Substitutions in an antibody Fv modelled against an S-protein homolog

The target was an S-protein homolog from Orobanchaceae, with this sequence: MACSNFKNTLLFLFIIANLVHTPFASYLEIKKKCFLTSNVTVHVANMLSVNGPLLLHCRSKDDDLGIKTIGQNQEFRWTFCTNIWHTTKFWCTFQLGQKHQVIVAYEETVREFCKDNQCHWSARDDGIYLFDTEYYDWKSSY

The starting Fv, numbered sequentially along each chain, was: VH: EVQLVESGGGLVQPGGSLRLSCAASGFTLSDYLMSWVRQAPGKGLEWVASIYANGGFTDYADSVKGRFTISADTSKNTAYLQMNSLRAEDTAVYYCARYGGEGTKSPLWGQGTLVTVSS VL: DIQMTQSPSSLSASVGDRVTITCRASQDIYDVLAWYQQKPGKAPKLLIYSADKLKSGVPSRFSGSGSGTDFTLTISSLQPEDFATYYCQQYILLPYTFGQGTKVEIK

Co-folded model of the target and the binder:
């Protein structure tokens, strides 16, 4: 009983330490305090079956999040405060091989489908999904 | 100050090879989408190739795919364009440009280097 | 590929004139558009990025507007050094594409 509890405690601490490490720090990230508005986090996951970097570039009128690549089964996420006029908008470009698309990753209409101000997009072989609903088909560059 | 300096242009015969260099200063080249854009005499601007070194991403225009290779040496903060099987229509001034930086960063261009392909 | 169409292809204007150049994208590029000035034998010089943001050191007589598919470069009072060719560029998706250029000539 005590030995089993001690092992479970060490495993729990090890899991917590790994969650605090760079790739899992998001689980323990302190929610930012927004003045008069909501704190929103958008997640973009690479769920494509092709093993290659998904090129991602997300930006708004005032913020450019910079070019990123997302590895297979990995995600990029960011947190922001909405503005008091409800006009905050982020668009994201996706590119891998000949597949590409530009989506509106956040605007107030998208927020209506987010859960606890968490918005989960995924790039899949047949399109780009918000949670389990496909919103965008891929386009071909050529 | 931030800048890009192209070099390696010159006169070359059709079927020949040339390597262009784009030396970056004032920023870390591997954090950005580095691009080559060319302009043939009297013509407009045409994108040629791009590299995002930190992400392992490259892409090429159809007109150069299979003949040109874009690469980067992060230790020298320099991008390269290896041009093989050159054709007369590859004659142009080649510009290096930086895109895709975090924050509100504008595109950055170099001065260009002339490549002439003729017999 | 995103096609960029500039209008006009050329124009003649006098010093002091207000000059307007338009650029149309074949699909929504939001505000991810740049304007360049190019003089013969020189590299393109960035004037405007993100559709309406003035590059540092560029005179305030230059301004950009538009979003989506329709964009405008305006020179409020043309100066002698403004006679050049102007290009728009979308940089939202590869391949990056440019307008065919607008040559602004002295009248």
């Amino acid at each position: 009983m005590a030995c089993s509890n001690f092992k479970n405690t060490l495993l729990f601490l090890f899991i917590i330490a790994n969650l605090v490490h760079t790739p899992f720090a998001s689980y323990l990230e302190i929610k930012k305090k927004c003045f008069l508005t909501s704190n929103v986090t958008v997640h973009v996951a690479n769920m494509l079956s092709v093993n290659g970097p998904l090129l991602l570039h997300c930006r708004s009128k005032d913020d450019d999040l910079g070019i990123k690549t997302i590895g297979q089964n990995q995600e990029f996420r960011w947190t922001f405060c909405t503005n008091i006029w409800h006009t905050t908008k982020f668009w994201c470009t996706f590119q891998l091989g000949q597949k590409h698309q530009v989506i509106v990753a956040y605007e107030e209409t998208v927020r209506e489908f987010c859960k606890d101000n968490q918005c989960h997009w995924s790039a899949r072989d047949d399109g780009i999904y918000l949670f389990d609903t496909e919103y965008y088909d891929w386009k071909s560059s050529y | 100050e931030v800048q890009l300096v192209e070099s390696g242009g010159g006169l070359v015969q059709p079927g020949g090879s040339l390597r262009l260099s784009c030396a970056a200063s004032g920023f870390t080249l591997s954090d950005y989408l580095m691009s080559w854009v060319r302009q043939a005499p009297g013509k407009g601007l045409e994108w040629v190739a791009s590299i995002y070194a930190n992400g392992g991403f490259t892409d090429y225009a159809d007109s150069v795919k299979g003949r040109f290779t874009i690469s980067a040496d992060t230790s020298k903060n320099t991008a390269y364009l290896q041009m093989n099987s050159l054709r007369a229509e590859d004659t142009a001034v080649y510009y290096c440009a930086r895109y895709g930086g975090e924050g509100t960063k504008s595109p950055l261009w170099g001065q260009g280097t002339l490549v002439t392909v003729s017999s | 590929d995103i096609q960029m169409t500039q209008s006009p292809s050329s124009l003649s204007a006098s010093v002091g004139d207000r000059v307007t150049i338009t650029c149309r994208a074949s699909q929504d590029i939001y505000d991810v558009l740049a304007w360049y000035q190019q003089k013969p034998g020189k590299a393109p010089k960035l004037l405007i990025y993100s559709a309406d943001k003035l590059k540092s050191g560029v005179p305030s007589r230059f301004s950009g507007s538009g979003s989506g598919t329709d964009f405008t470069l305006t020179i409020s009072s043309l100066q002698p050094e403004d006679f050049a060719t102007y290009y728009c560029q979308q940089y939202i998706l590869l391949p990056y594409t440019f307008g065919q250029g607008t040559k602004v000539e002295i009248k």

All structures here were modelled, and every effect on binding was judged from how a structure prediction model rated the interface, with nothing measured.

The first mutant combined VH G100S, VL Y30G and VL Y91L, and it ranked lower than the starting design, which remained the template. In CDR-L1, VL Y30 had lain against target W91, V102 and V104, a hydrophobic surface that glycine had no side chain to cover. In CDR-H3, VH G100 had shared a backbone hydrogen bond with target I67, whereas serine bonded to target D64. In CDR-L3, VL L91 gained a backbone hydrogen bond to target R59, which the tyrosine had only grazed. Losing the ring at VL position 30 was a plausible cost, but the three effects could not be separated.

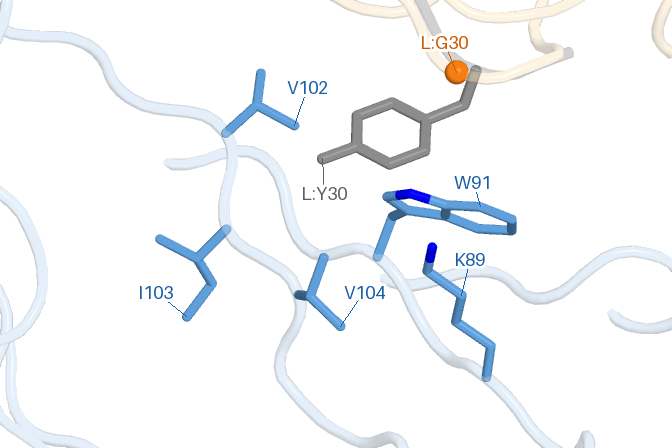
VL Y30G beside target K89, W91, V102 and V104, with the old side chain in gray, the new one in orange and target residues in blue. Each close-up shows one of several predicted models, with close polar atoms joined by dashes; the discussion ignores those that don't recur across predictions.

VH G101P, in CDR-H3, was predicted to impair binding severely. The glycine had made only glancing contact with target D64 and G66. Proline settled against target G66, but neighboring VH G100 lost its backbone hydrogen bond to target I67, VH L33 left the same isoleucine, and VH Y52 left target K68. Glycine allows backbone angles that the proline ring forbids, so the loop probably needed that freedom to lie along the target. The substitution was discarded.

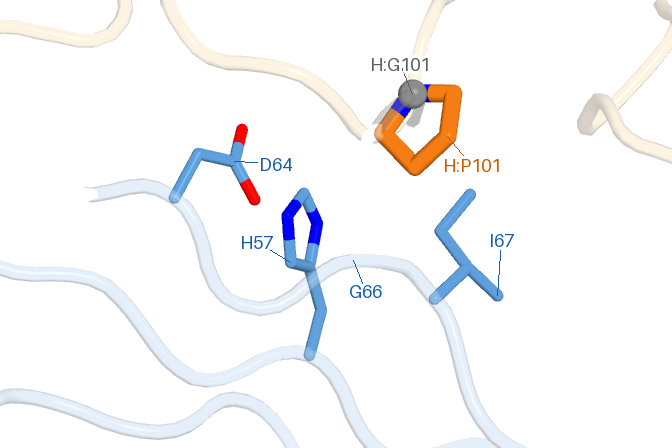
VH G101P with target H57, D64, G66 and I67.

With VH D59P, in CDR-H2, the ranking stayed about the same, and the template was kept. The aspartate had scarcely reached target Q95 and Y142, and proline had no lasting contact. Nearby, VH Y52 traded target K68 and T69 for L55, and VH F57 picked up target Q95. The bond between VH G100 and target I67 disappeared here too, so its loss alone was unlikely to explain the previous result.

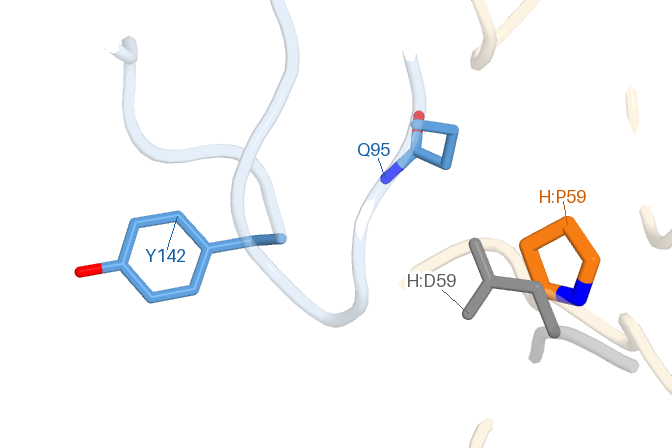
VH D59P with target Q95 and Y142.

A mutant carrying VH F57L, VL L93E and VL L94G ranked far lower and was set aside. The model could not place it on the target with confidence, so only the old contacts offered clues. VH F57, in CDR-H2, had rested on target L55. In CDR-L3, VL L93 had nestled against target T93, H100 and V102, while VL L94 had brushed target Q95 and S141. Glutamate may have put a charge where a nonpolar side chain fitted, although the lost ring or a looser CDR-L3 could also have contributed.

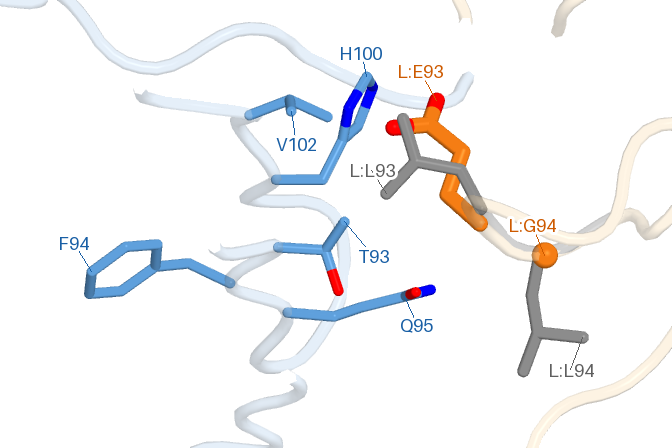
VL L93E and VL L94G laid onto the template's pose, with target T93, Q95, H100 and V102.

Together, VH L33F, VL D31T and VL Y91F were predicted to impair binding greatly, and none was retained. In CDR-H1, phenylalanine at VH position 33 kept the leucine's contact with target I67 and also reached target L55. VL T31 only skimmed target K61 and W91, where the aspartate had sat against W91, and VL F91 stayed as marginal to target R59 as the tyrosine. The whole pose shifted, taking VH Y52 off target K68 and T69. The bulkier ring at VH position 33 may have displaced the Fv, though it was never tested alone.

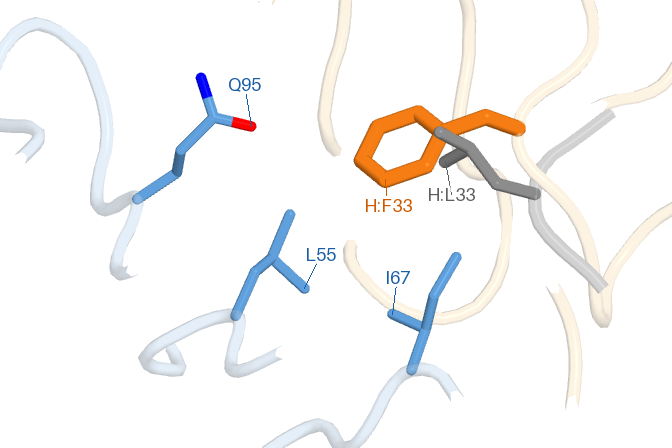
VH L33F with target L55, I67 and Q95.

VL Y30F ranked higher and became the new template. Phenylalanine preserved the tyrosine's packing against target W91, V102 and V104 and added target K89, while VH Y52 gained contact with target L55. The two side chains differ only by a hydroxyl group. Its removal presumably suited a surface made of a tryptophan ring, valines and the hydrocarbon stem of a lysine.

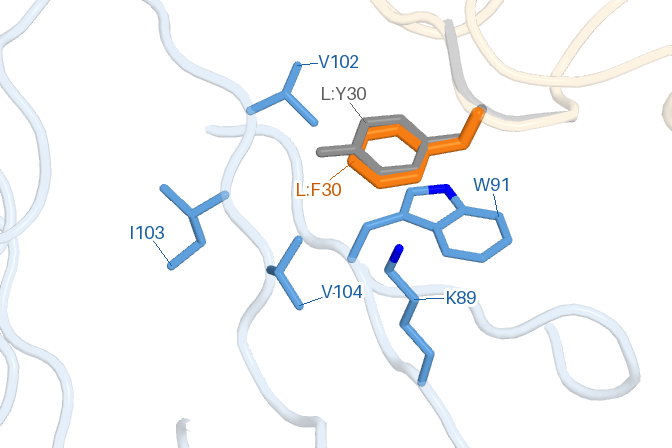
VL Y30F with target K89, W91, V102 and V104.

VH Y52L, in CDR-H2, left predicted binding essentially unchanged and was not adopted at this step. Tyrosine had spanned target L55, I67, K68 and T69 and hydrogen-bonded to the I67 backbone. Leucine retained only the packing on target I67 and K68. That smaller nonpolar contact was apparently enough, a reminder that a visible hydrogen bond need not bring a net gain.

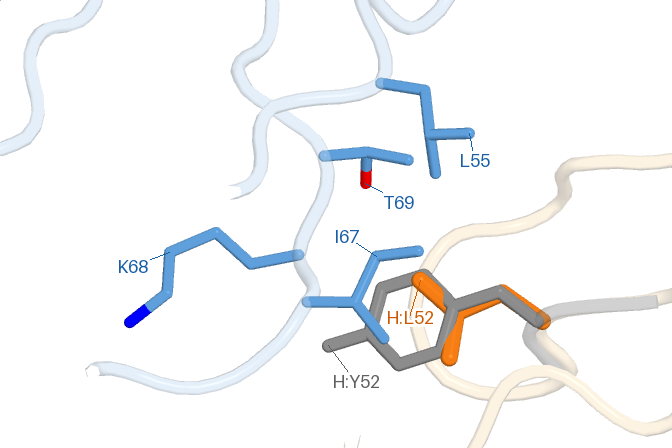
VH Y52L with target L55, I67, K68 and T69.

Binding was predicted to weaken with VL F30N, so phenylalanine stayed. Asparagine still touched target W91 but gave up K89, V102 and V104. The salt bridges that VL D31 and VL D52 made with target K61 in the template also vanished. A small polar amide was probably a poor partner for the hydrophobic patch, and the disturbance seemed to extend to the neighboring charged contacts.

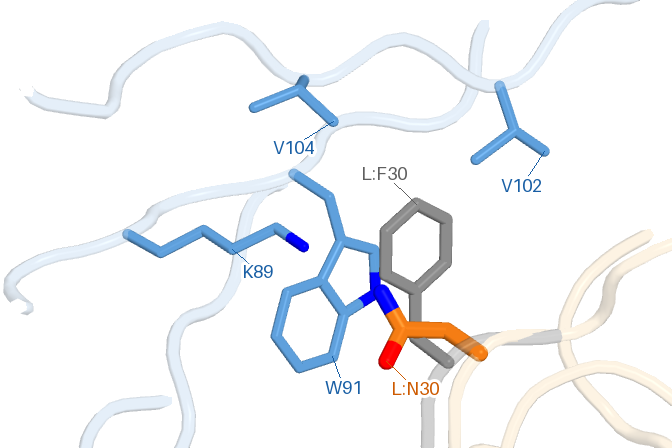
VL F30N with target K89, W91, V102 and V104.

The combination of VH Y32G, VL F30K and VL L94I ranked well below the template and was dropped. VH Y32, in CDR-H1, had been at the fringe of target I67, and glycine had no persistent contact. VL K30 reached target W91 and V102 but not K89 or V104, and VL V32 slipped off target W91. New backbone hydrogen bonds, including one between VL I94 and target Q95, did not compensate. A positive charge on a hydrophobic patch near target K89 could have been costly, as could removing a tyrosine that may have supported its own loop.

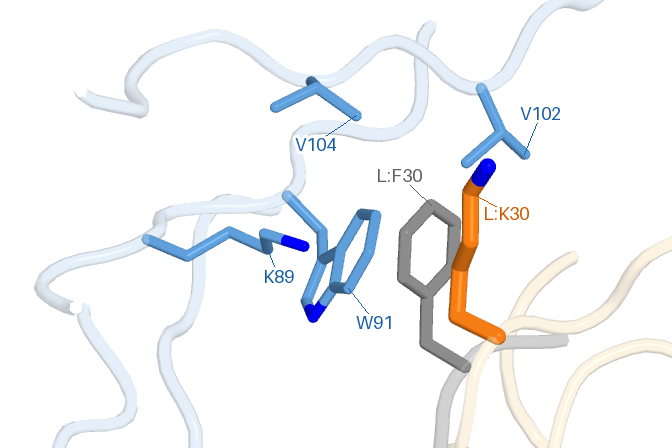
VL F30K with target K89, W91, V102 and V104.

VH Y52F, VL D31R and VL L93D together sent the ranking sharply lower, with no reliable pose, and the template stood. Phenylalanine lacked the tyrosine's hydroxyl, though leucine had already suggested that the hydrogen bond to target I67 was dispensable. Arginine replaced an aspartate that had paired with target K61, inviting repulsion. Aspartate replaced the leucine lying on target T93, H100 and V102. Both mutants with an acid at VL position 93 had now lost their pose, but each carried other substitutions.

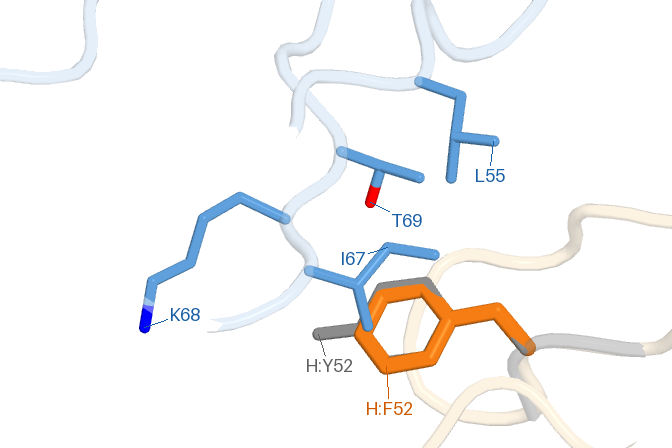
VH Y52F laid onto the template's pose, with target L55, I67, K68 and T69.

The mutant with VH D31S, VH Y52L and VL V32D was predicted to improve binding, and all three substitutions entered the template. In CDR-H1, VH S31 barely met target I67, like the aspartate before it. VH L52 again leaned on target I67 and K68, and the bond from VH G100 to target I67 was lost. In CDR-L1, VL V32 had simply packed against target R59 and W91, whereas aspartate formed a salt bridge with R59 and a hydrogen bond to W91 while still lying against it. A carboxylate can accept hydrogen bonds from both arginine and the indole NH of tryptophan. This made VL V32D the likeliest source of the gain, especially as VH Y52L had been neutral alone, but no mutant isolated it.

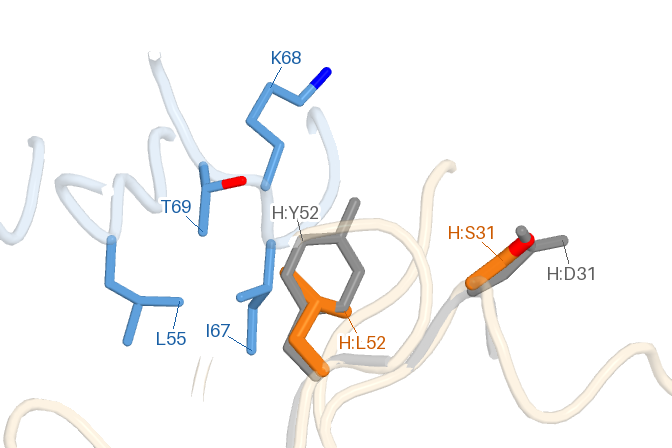
VH Y52L and VH D31S with target L55, I67, K68 and T69.

VH T104K, in CDR-H3, made no appreciable difference to the ranking and was not carried forward. Threonine had no stable contact, while lysine hydrogen-bonded to the backbone of target S60 and lay along D63 and D64. A positive charge looked well matched to this acidic loop. The cost of immobilizing and partly dehydrating a flexible lysine may have cancelled the benefit.

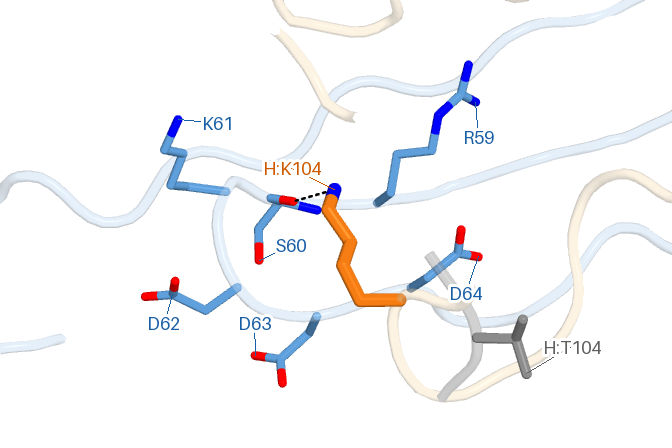
VH T104K beside the target stretch from R59 to D64.

On its own, VL Y91L ranked higher and joined the template. Tyrosine had hardly touched target R59, whereas the leucine's backbone hydrogen-bonded to it. VH K105 gained hydrogen bonds to the backbone of target S60 and K61, and VL D31 packed against K61. Since the gains came through backbone and neighbors, the smaller side chain probably let the surrounding loops seat better. The same substitution had been in the first mutant, where its companions or the different template may have hidden its value.

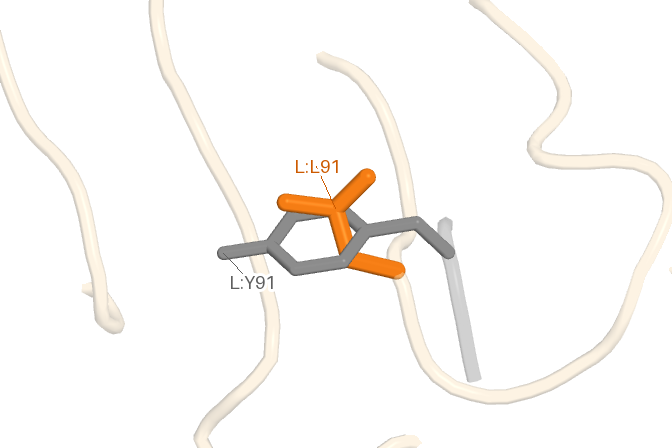
VL Y91L, with no target residue close enough to be drawn.

Predicted binding held roughly steady with VH F57Y, and the template kept its phenylalanine. Either ring rested on target L55, and the added hydroxyl found no target partner. The backbone bond between VH G100 and target I67 returned without lifting the ranking, another sign that it mattered little.

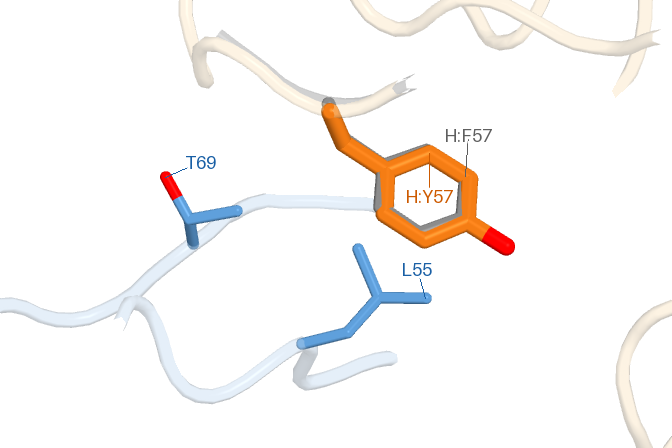
VH F57Y with target L55 and T69.

Three adjacent CDR-L3 substitutions, VL L91I, I92L and L93P, were predicted to impair binding heavily and were rejected. VL I91 lost the backbone hydrogen bond to target R59. VL I92 had bonded through its backbone to target R59 and T93 and touched V102, while leucine instead packed against target L55, H57, I67 and T93. VL P93 kept target T93 and H100 but lost Q95 and V102. Contacts of VL D31, S50 and K53 with target K61 and D62 also fell away. Although the loop stayed nonpolar, altered branching and a rigid proline probably reshaped it, with no one substitution identifiable as the cause.

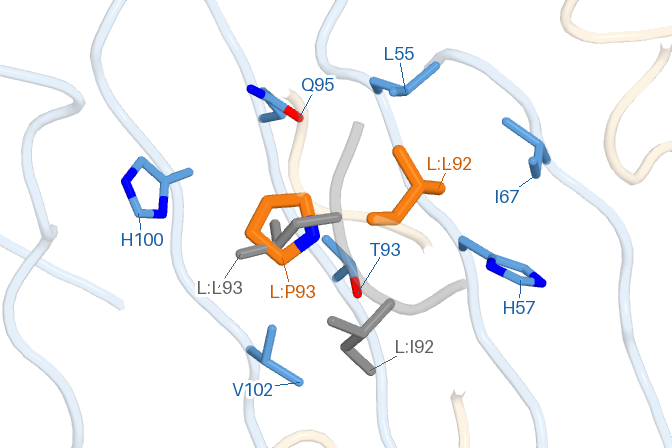
VL I92L and VL L93P with target L55, H57, I67, T93, Q95, H100 and V102.

VL F30L ranked about level with the template, which was left unchanged. Leucine touched only target W91, giving up K89, V102 and V104. Elsewhere, VL L94 gained target Q95, VH G100 regained its bond to target I67, and VH K105 lost its bond to target K61. Asparagine had been similarly confined to target W91 yet ranked lower, so the contacts at this position did not explain the difference. Nonpolar character may have mattered more than reach, though the two were tested on different templates.

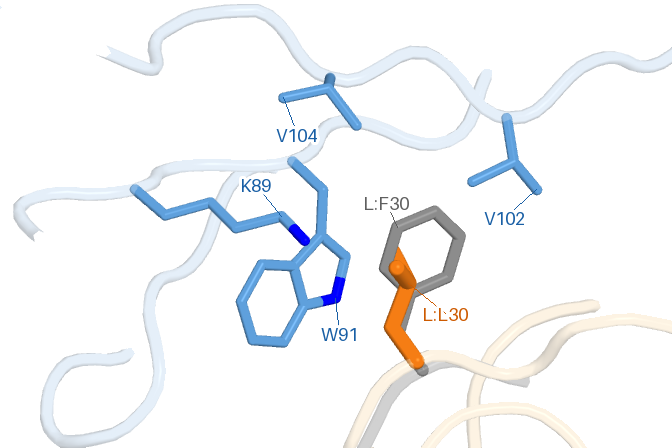
VL F30L with target K89, W91, V102 and V104.

The best design overall carried VH D31S and Y52L with VL Y30F, V32D and Y91L. It ranked far higher than the start and had a confidently predicted interface. Its sequence was: VH: EVQLVESGGGLVQPGGSLRLSCAASGFTLSSYLMSWVRQAPGKGLEWVASILANGGFTDYADSVKGRFTISADTSKNTAYLQMNSLRAEDTAVYYCARYGGEGTKSPLWGQGTLVTVSS VL: DIQMTQSPSSLSASVGDRVTITCRASQDIFDDLAWYQQKPGKAPKLLIYSADKLKSGVPSRFSGSGSGTDFTLTISSLQPEDFATYYCQQLILLPYTFGQGTKVEIK

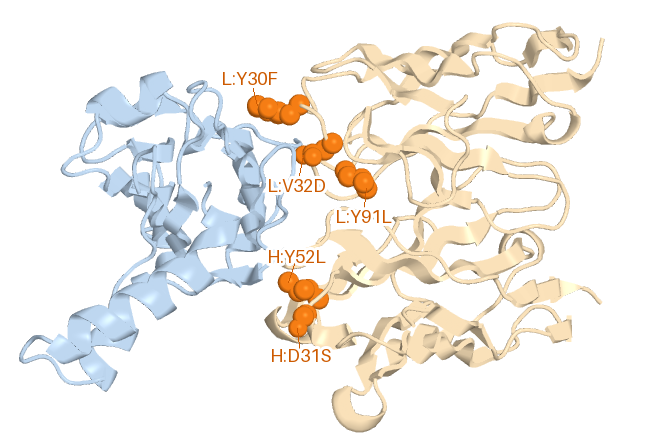
The final complex, with the target in pale blue, the binder in pale orange and side chains that differ from the start as orange spheres.

The predictions favored nonpolar side chains over the target's strands, with phenylalanine or leucine at VL position 30 against target W91. The best design also kept VL I92 and L93 around target T93, H100 and V102. On the other side, VH L33 and leucine or tyrosine at VH position 52 covered target I67, and either phenylalanine or tyrosine at VH position 57 covered target L55.

Around target R59, K61 and D62, the predictions favored matched charges and backbone hydrogen bonds. VL D32 paired with R59, VL D31 and D52 with K61, and VL K53 with D62. Leucine was preferred to tyrosine at VL position 91, and with it VH K105 bonded to the backbone of target S60 and K61.

The clearest substitutions to avoid were proline at VH position 101 and asparagine at VL position 30. Glycine or lysine at VL position 30, an acid or proline at VL position 93, arginine at VL position 31 and phenylalanine at VH position 33 were suspect too, though seen only in combinations. Extra contacts at VH position 104 brought no predicted gain.